# An antibody against the helical face of a tetratricopeptide repeat protein

The surface this antibody Fv covers is mostly helical, with nonpolar patches, a cluster of charged side chains and a few short loops. It belongs to a tetratricopeptide repeat protein from Actinomycetes, possibly one domain of a longer chain.

Target sequence: MQTWGIILATIQQALAGRNDSARAALEACWADTAPDDAAMRCVIAHYLADQQDSLEAEIAWDEQALEAFPSIPDDGLAVIGVPSAARFEPSLRLNLGDGYLRAGRIADARTQVDLARAVARELPPDGYGAMIRGGIERLGERISAS

Starting heavy and light chains: VH: QVQLVQSGAEVKKPGSSVKVSCKASGGTFRRVIDSWVRQAPGQGLEWMGSIIASYDVANYAQKFQGRVTITADESTSTAYMELSSLRSEDTAVYYCARGFRYSFFHWGQGTLVTVSS VL: DIQMTQSPSSVSASVGDRVTITCRASQGIGILLNWYQQKPGKAPKLLIYAASLLQSGVPSRFSGSGSGTDFTLTISSLQPEDFATYYCQQYADHITFGQGTKVEIK

A model of the two together, with the target as the first chain:
């Protein structure tokens, strides 16, 4: 049975930059979730994508995170300090769009930028919201320059 | 556990600039939030700004807007903080910190910057 | 700017005592509050995030509570290694730290 304590400790290890060990530990976390553990699966997939050696695998994990996201209750991420689950969606789309662009999938990248812009409108104007909006606009600029 | 490793102590004259580096050993440096926090002697902690390297977007505390530039180099897993127009009040230990959504799990060892004539 | 005010500024207590540190935000921040411990000459260490979630490896004698504007860090039975300065930190709007609370062991 998976717990948030174990998931967050594993993410902290991944943030220390130990890719092979961190990837295996996050994969173990994923395997210990049930399909209806949408919040846990979304978060694990989001960080597991950043541990991949291949762009194809990175994109696949970012797609898994977005697949799980709609099933997260509005307060389902409060336990990890995200007060409304909807605030997580812009970064998920930004990460996937970046992956698509690096893979040369320009139309797919543009779709994610457009979707990210739509959901980012509801972010507060605070520091986190500003960073995400800035990231979305910079990704849009990169797409236009490619 | 690997820690963030910062560049060494510096002594600077007023009006000059300082650039402190923070290297994460062992891994790719993409979707994390890297932050800079300083602490003047005998004082508390003060956030200066943060960056997400993969987005190439930084956010700065109002106090430092216009004087601080935070950058990152993904190829070397290194973040940088540059503070310009130094004053004696800028004498502090400068920390880099990394964490999950501004919850800083990892801290560098600190870099003492002394500003004196 | 959201200002964070800690009380008390310092406390002197004996091993085994219950120590309570409070932190007040100048406006509502929900649960977006962290607690750090800092020992002299060392970088801060995260103890509690999201007001009440215990960081991995932190002893269970540490706990956090509160939401909105009023938050509390509690050490249920003070140990010699808990001599340190404690800071709260909000992340609802940018980042600000409280001024710190120094805990001294008699």
């Amino acid at each position: 049975m998976q717990t948030w304590g174990i998931i967050l400790a594993t993410i902290q290890q991944a943030l220390a930059g130990r890719n092979d060990s961190a990837r295996a530990a996050l994969e173990a976390c994923w395997a210990d979730t049930a399909p209806d553990d949408a919040a846990m699966r979304c978060v694990i997939a989001h960080y597991l994508a950043d541990q991949q050696d291949s762009l194809e695998a990175e994109i696949a994990w970012d797609e898994q995170a977005l697949e799980a996201f709609p099933s997260i209750p509005d307060d389902g991420l409060a336990v990890i300090g995200v007060p409304s689950a909807a605030r997580f969606e812009p970064s998920l789309r930004l990460n996937l769009g970046d992956g698509y662009l690096r893979a040369g999938r320009i139309a797919d990248a543009r779709t994610q930028v457009d979707l990210a812009r739509a959901v980012a409108r509801e972010l507060p104007p605070d520091g986190y919201g500003a960073m995400i909006r800035g990231g979305i606009e910079r990704l849009g600029e990169r797409i236009s320059a490619s | 556990q690997v820690q963030l490793v910062q560049s060494g102590a510096e002594v600077k004259k007023p009006g000059s600039s300082v650039k402190v580096s923070c290297k994460a050993s062992g891994g790719t440096f993409r979707r994390v939030i890297d932050s800079w926090v300083r602490q003047a002697p005998g004082q508390g902690l003060e956030w200066m700004g943060s960056i997400i390297a993969s987005y190439d977007v930084a956010n700065y505390a109002q106090k430092f807007q216009g004087r601080v530039t935070i950058t990152a180099d993904e190829s070397t897993s290194t973040a940088y903080m540059e503070l310009s127009s130094l004053r004696s009040e800028d004498t502090a230990v400068y920390y880099c910190a990394r964490g999950f959504r501004y919850s800083f799990f990892h801290w560098g060892q600190g870099t003492l910057v002394t500003v004196s004539s | 700017d959201i200002q964070m005010t800690q009380s008390p500024s310092s406390v002197s207590a004996s091993v085994g005592d219950r120590v309570t540190i409070t932190c007040r935000a100048s406006q509502g921040i929900g649960i977006l509050l962290n607690w750090y411990q800092q020992k002299p000459g060392k970088a801060p260490k995260l103890l509690i995030y999201a007001a009440s979630l215990l960081q991995s490896g932190v002893p269970s004698r540490f706990s956090g509570s509160g939401s909105g504007t009023d938050f509390t860090l509690t050490i249920s039975s003070l140990q010699p290694e808990d001599f340190a300065t404690y800071y709260c930190q909000q992340y609802a709007d940018h980042i600000t730290f409280g001024q710190g609370t120094k805990v001294e062991i008699k």

Nothing here has been made or tested; all structures and binding effects are computed. Numbering runs sequentially along each chain and follows no antibody scheme. Each step is compared with the baseline, the best design up to that point.

## CDR-H3 and the neighboring loops

Step 1 combines heavy-chain Gly27→Tyr + Val32→Glu + Tyr55→Thr + Arg101→Phe. The modeled complex suggests much looser binding. Thr55 gives up the tyrosine's packing on target Leu94 and Ile132 and its hydrogen bond to Asn95, while Glu32 sets a charge against the target's nonpolar Leu15. Phe101 trades a hydrogen bond to target Tyr128 for packing on Ile80 and Val82, and Tyr27 only grazes the surface. No single substitution can be blamed.

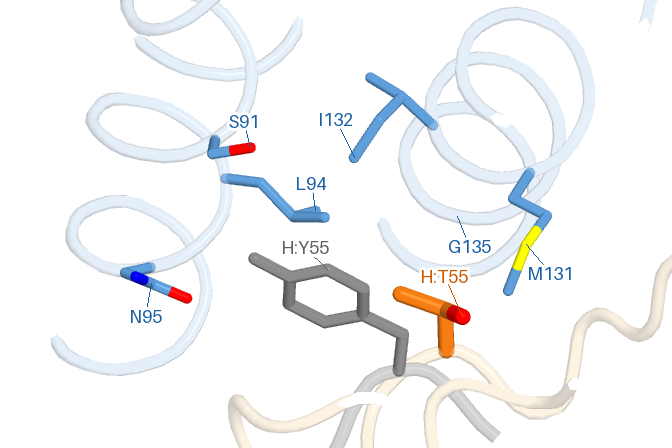
Heavy-chain Tyr55→Thr near target Leu94, Asn95 and Ile132, with the old side chain gray, the new one orange and target residues blue. Each close-up shows one of several predicted models, with close polar atoms joined by dashes; the text counts only contacts that most of the models share.

Step 2 tries heavy-chain His106→Ile in CDR-H3. Predicted affinity improves. Histidine hydrogen-bonds to the backbone of target Gln12 and rests on Leu15, whereas isoleucine packs on Ala16. Heavy-chain Phe100 also gains contact with target Leu8, Ile11 and Leu15, so better nonpolar packing probably outweighs the lost bond. This design becomes the baseline.

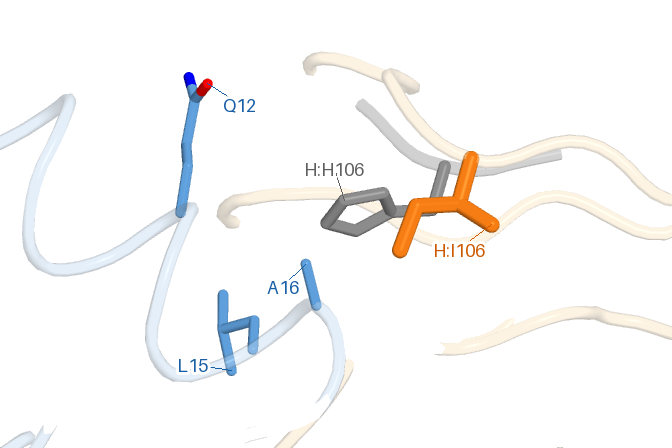
Heavy-chain His106→Ile beside target Gln12, Leu15 and Ala16.

Step 3 adds a hydroxyl with heavy-chain Phe100→Tyr. The calculations indicate that this strongly disfavors complex formation. Phenylalanine lies against target Leu8, Ile11, Leu15, Tyr47 and Ile80. Tyrosine keeps only Tyr47, to which it hydrogen-bonds. The polar group appears to fit poorly in this greasy patch, and the baseline stays.

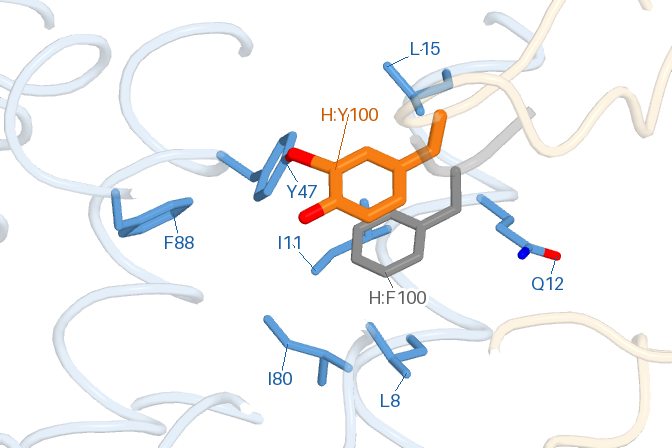
Heavy-chain Phe100→Tyr among target Leu8, Ile11, Leu15, Tyr47 and Ile80.

Step 4 removes a hydroxyl nearby with heavy-chain Tyr102→Phe. Incorporating it is expected to leave affinity about the same. The ring goes from brushing target Met131 to packing on Tyr128, but the added contact brings no clear benefit and the substitution is not kept.

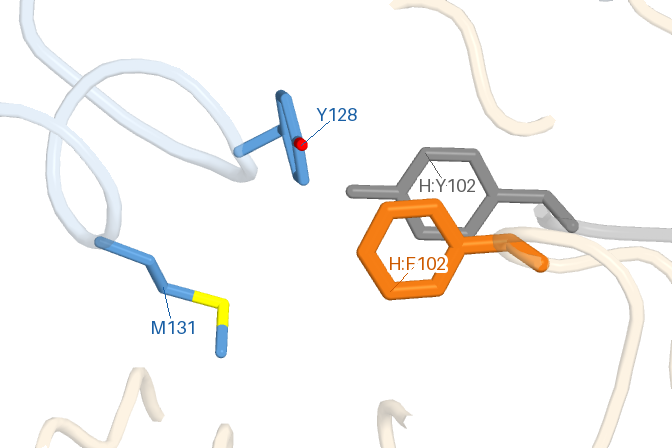
Heavy-chain Tyr102→Phe near target Tyr128 and Met131.

## CDR-H2, CDR-L3 and surrounding contacts

Step 5 joins heavy-chain Arg30→Gln + Asp56→Met + Asn59→Phe with light-chain Tyr49→Gln. In the model, binding loosens greatly. Two salt bridges disappear, from heavy-chain Arg30 to target Asp98 and from heavy-chain Asp56 to target Arg138. The light chain also loses its packing on target Leu8, while heavy-chain Phe59 covers target Gly127 and Met131 as asparagine does. The losses may add up, but their shares are unknown.

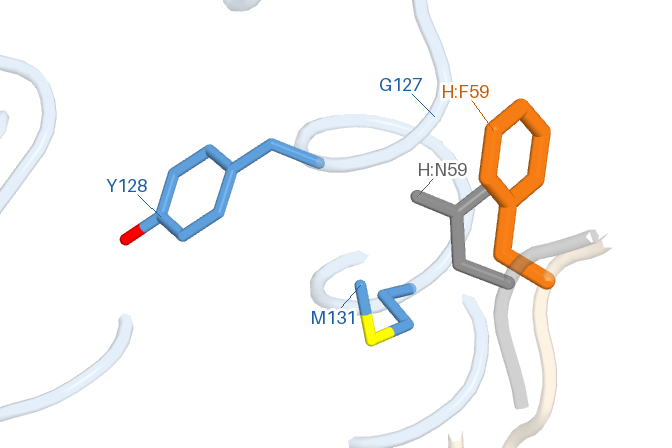
Heavy-chain Asn59→Phe beside target Gly127, Tyr128 and Met131.

Step 6 joins heavy-chain Val57→Thr + Phe100→Val + Arg101→Ile with light-chain Ala92→Tyr. Computed affinity rises. Thr57 adds packing on target Met131 to that on Gly134, and light-chain Tyr92 reaches target Pro83, where alanine has no lasting contact. The smaller heavy-chain Val100 packs only on target Ile11. Heavy-chain Ile101 loses a hydrogen bond to the backbone of target Ile80 but still packs on that residue, a plausible nonpolar match. The credit belongs to the group, and all four enter the baseline.

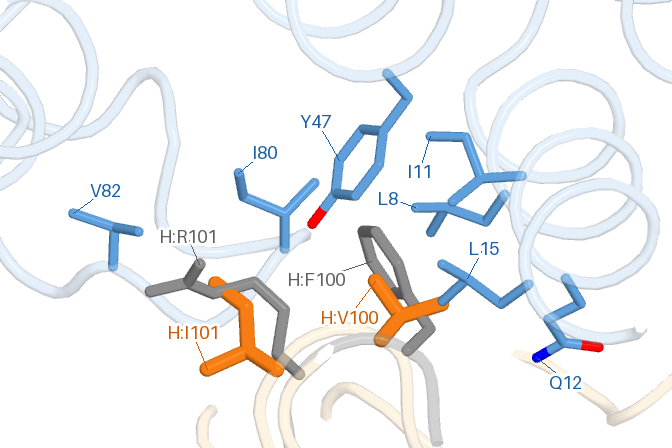
Heavy-chain Phe100→Val + Arg101→Ile near target Ile11, Leu15, Tyr47 and Ile80.

Step 7 tests heavy-chain Tyr55→Lys in CDR-H2. By the calculations, complex formation becomes less favorable. Tyrosine hydrogen-bonds to target Ser91 and spreads over Leu94, Ile132 and Gly135. Lysine hydrogen-bonds to Asn95 and packs on Ser91 and Leu94, but leaves Ile132 and Gly135. A broad ring seems to suit this site better than a flexible, charged chain, and tyrosine stays.

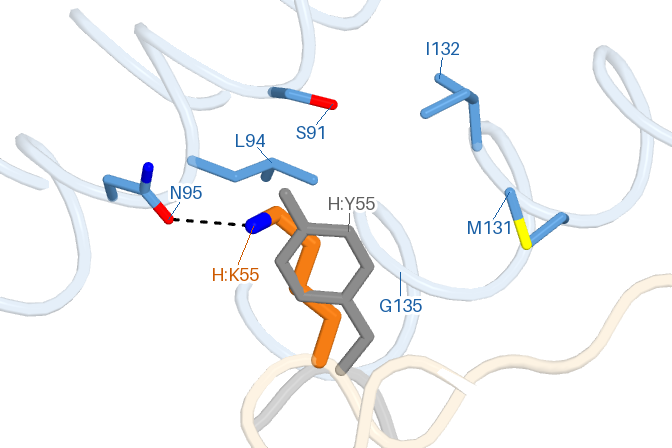
Heavy-chain Tyr55→Lys among target Ser91, Leu94, Asn95 and Ile132.

Step 8 brings together heavy-chain Ser54→Gly + Asp56→Asn + Asn59→Val and light-chain Tyr92→Phe. Adding them should, by prediction, barely alter affinity. Position 54 has little contact to lose, Val59 still covers target Gly127 and Met131, and Phe92 still meets target Pro83. Asn56 gives up the salt bridge to target Arg138, so that bridge may be dispensable, or offset by a new hydrogen bond from heavy-chain Thr57 to the backbone of target Gly135. The baseline is unchanged.

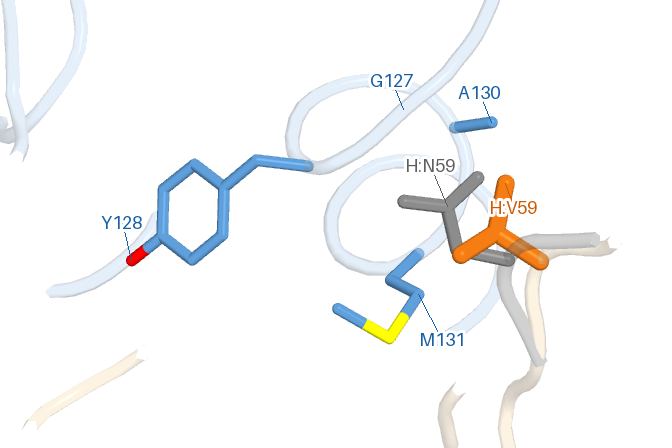
Heavy-chain Asn59→Val beside target Gly127, Ala130 and Met131.

Step 9 makes light-chain Tyr91→Thr in CDR-L3. The modeled complex points to tighter binding. Tyrosine packs on target Gly81 and threonine makes no steady contact, so the local picture does not explain the gain. Elsewhere, heavy-chain Arg30 forms salt bridges with target Asp50 and Glu58, and heavy-chain Ile33 meets target Tyr128. Removing the ring may let the antibody settle differently. Thr91 is carried forward.

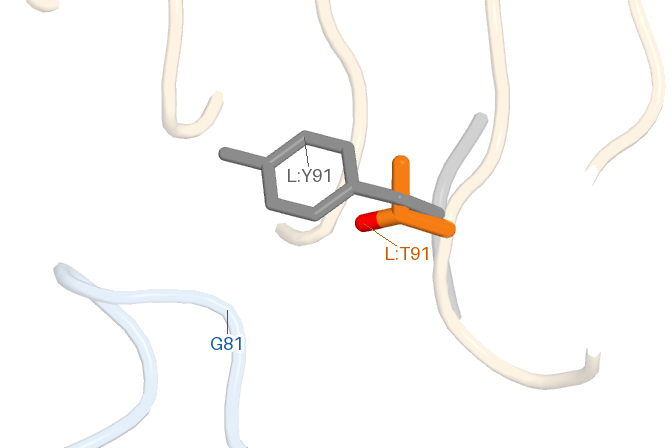
Light-chain Tyr91→Thr next to target Gly81.

## The heavy-chain loops and their bases

Step 10 places heavy-chain Arg98→Leu at the base of CDR-H3. Predicted affinity falls. Arginine donates a hydrogen bond to the backbone of target Leu15. The leucine side chain cannot do so and hardly reaches that residue, which probably explains the loss. Arginine is retained.

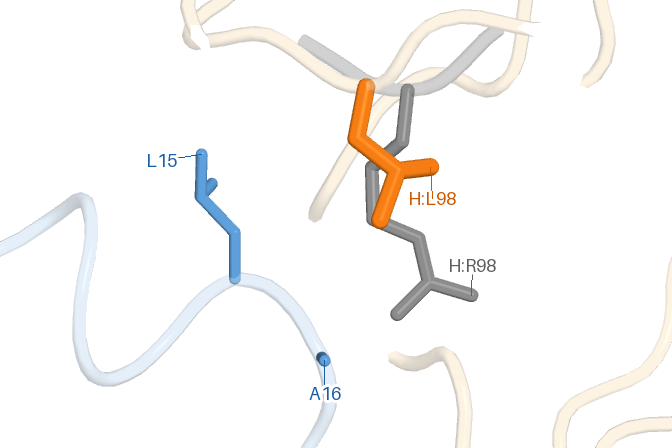
Heavy-chain Arg98→Leu near target Leu15 and Ala16.

Step 11 combines heavy-chain Gly27→Ser + Arg31→His + Ile52→Met with light-chain Tyr92→Ile. The calculations show complex formation disfavored. His31 hydrogen-bonds to target Asn95 but forfeits arginine's salt bridge with target Asp62. Ser27 skims the surface, Met52 adds packing on target Ile132, and Ile92 stays on target Pro83, although the light chain loses its contacts with target Gly127. The missing charge pair is a plausible but unisolated cause, and the set is dropped.

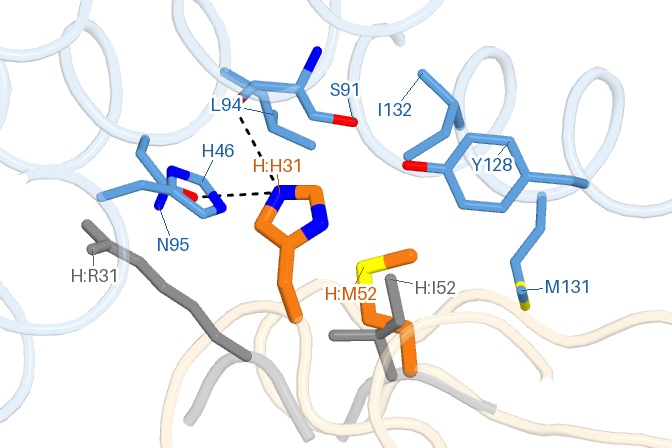
Heavy-chain Arg31→His + Ile52→Met near target His46, Asn95, Met131 and Ile132.

Step 12 tries heavy-chain Arg98→Gln. Incorporating it is expected to reduce affinity. Glutamine can donate hydrogen bonds, yet it makes no stable contact, and the bond to the backbone of target Leu15 is lost. Taken with the leucine result, this suggests that the position needs reach as well as a donor. The baseline stands.

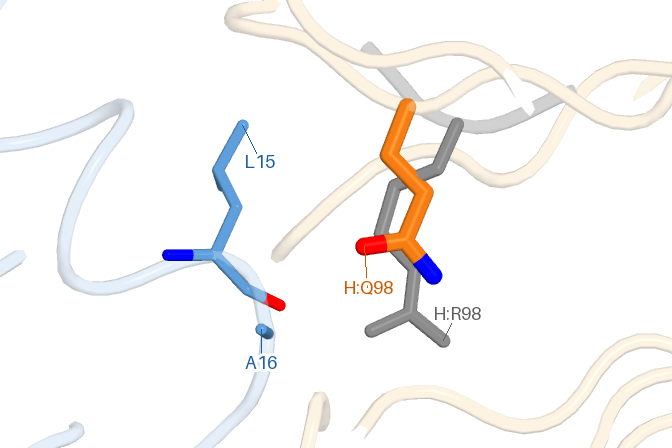
Heavy-chain Arg98→Gln near target Leu15 and Ala16.

Step 13 makes heavy-chain Ser50→Asn in CDR-H2. The model suggests essentially unchanged binding. Both side chains merely brush target Met131. Heavy-chain Arg30 loses its bridges to target Asp50 and Glu58 at no evident cost, a reason for caution in crediting them for the gain in step 9. Serine stays.

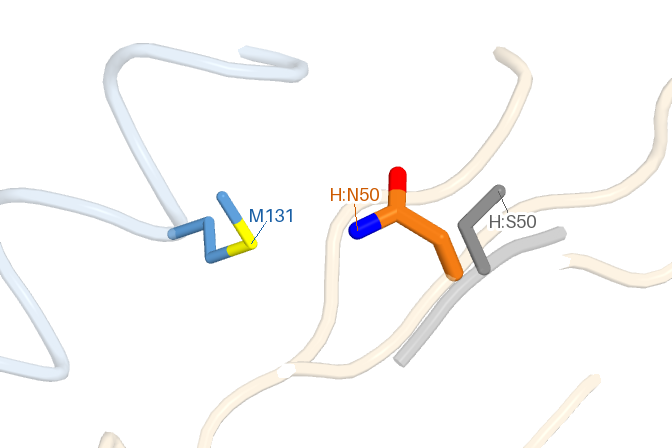
Heavy-chain Ser50→Asn beside target Met131.

Step 14 joins heavy-chain Gly27→Tyr + Arg98→Asn + Ile106→Phe with light-chain Asp93→Glu. Computed affinity drops sharply. Tyr27 gains packing on target Gly17, Asp50 and Gln51, and Phe106 shifts from target Ala16 to Gln12 and Leu15. Asn98 loses the bond to target Leu15, while light-chain Glu93 swaps a hydrogen bond to the backbone of target Gly127 for a position near the like-charged Asp126. Losing the arginine and adding repulsion may both contribute, and none of the four is kept.

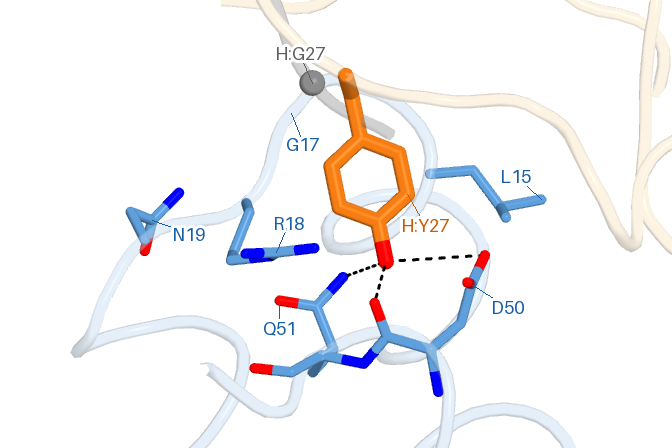
Heavy-chain Gly27→Tyr near target Gly17, Asp50 and Gln51.

Step 15 tests heavy-chain Val100→Leu. The calculations find it roughly neutral toward complex formation. Valine touches the nonpolar patch only lightly in this baseline, whereas leucine packs on target Ile11, Leu15 and Ile80. The patch seems tolerant of different hydrocarbon side chains without rewarding fuller contact, so valine remains.

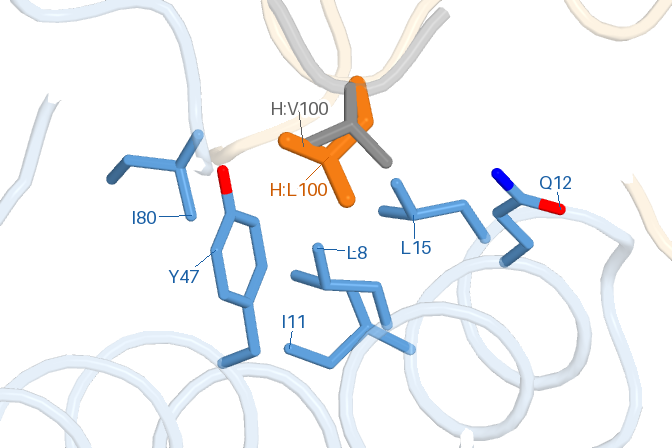
Heavy-chain Val100→Leu among target Ile11, Leu15 and Ile80.

## What the target asks of a binder

The best design is the baseline set in step 9, predicted to bind far better than the start, with a confidently modeled interface. It carries heavy-chain Val57→Thr + Phe100→Val + Arg101→Ile + His106→Ile and light-chain Tyr91→Thr + Ala92→Tyr.

Final heavy and light chains: VH: QVQLVQSGAEVKKPGSSVKVSCKASGGTFRRVIDSWVRQAPGQGLEWMGSIIASYDTANYAQKFQGRVTITADESTSTAYMELSSLRSEDTAVYYCARGVIYSFFIWGQGTLVTVSS VL: DIQMTQSPSSVSASVGDRVTITCRASQGIGILLNWYQQKPGKAPKLLIYAASLLQSGVPSRFSGSGSGTDFTLTISSLQPEDFATYYCQQTYDHITFGQGTKVEIK

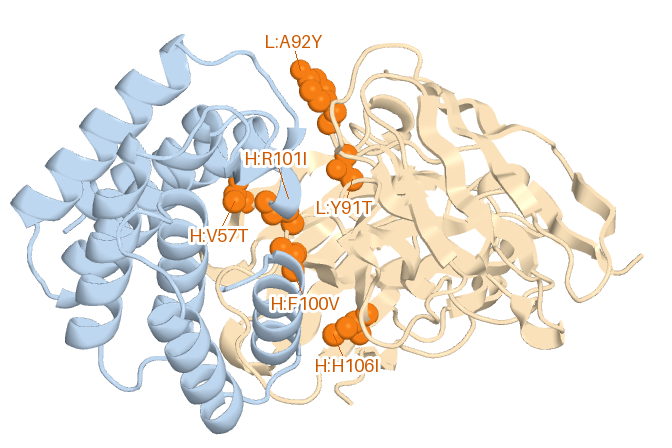
The whole final complex, with the target pale blue, the binder pale orange and side chains that differ from the start as orange spheres.

The predictions favor nonpolar heavy-chain side chains at position 100, facing the target's Ile11 patch, and at 106, against target Ala16. They favor a long hydrogen-bond donor, heavy-chain Arg98, for the backbone of target Leu15, and a ring, heavy-chain Tyr55, over target Leu94 and Asn95. At light-chain 91, threonine is preferred to tyrosine.

Support is less direct, coming only from grouped substitutions, for heavy-chain Arg30 and Arg31 facing the target's acidic cluster, heavy-chain Thr57 on target Met131, heavy-chain Ile101 on target Ile80, and light-chain Tyr92 on target Pro83.

The models argue against tyrosine at heavy-chain 100, lysine at 55 and shorter side chains at 98, and possibly against extending an acidic group toward target Asp126. Added contact alone, as at heavy-chain 100 and 102, is not enough to raise predicted affinity.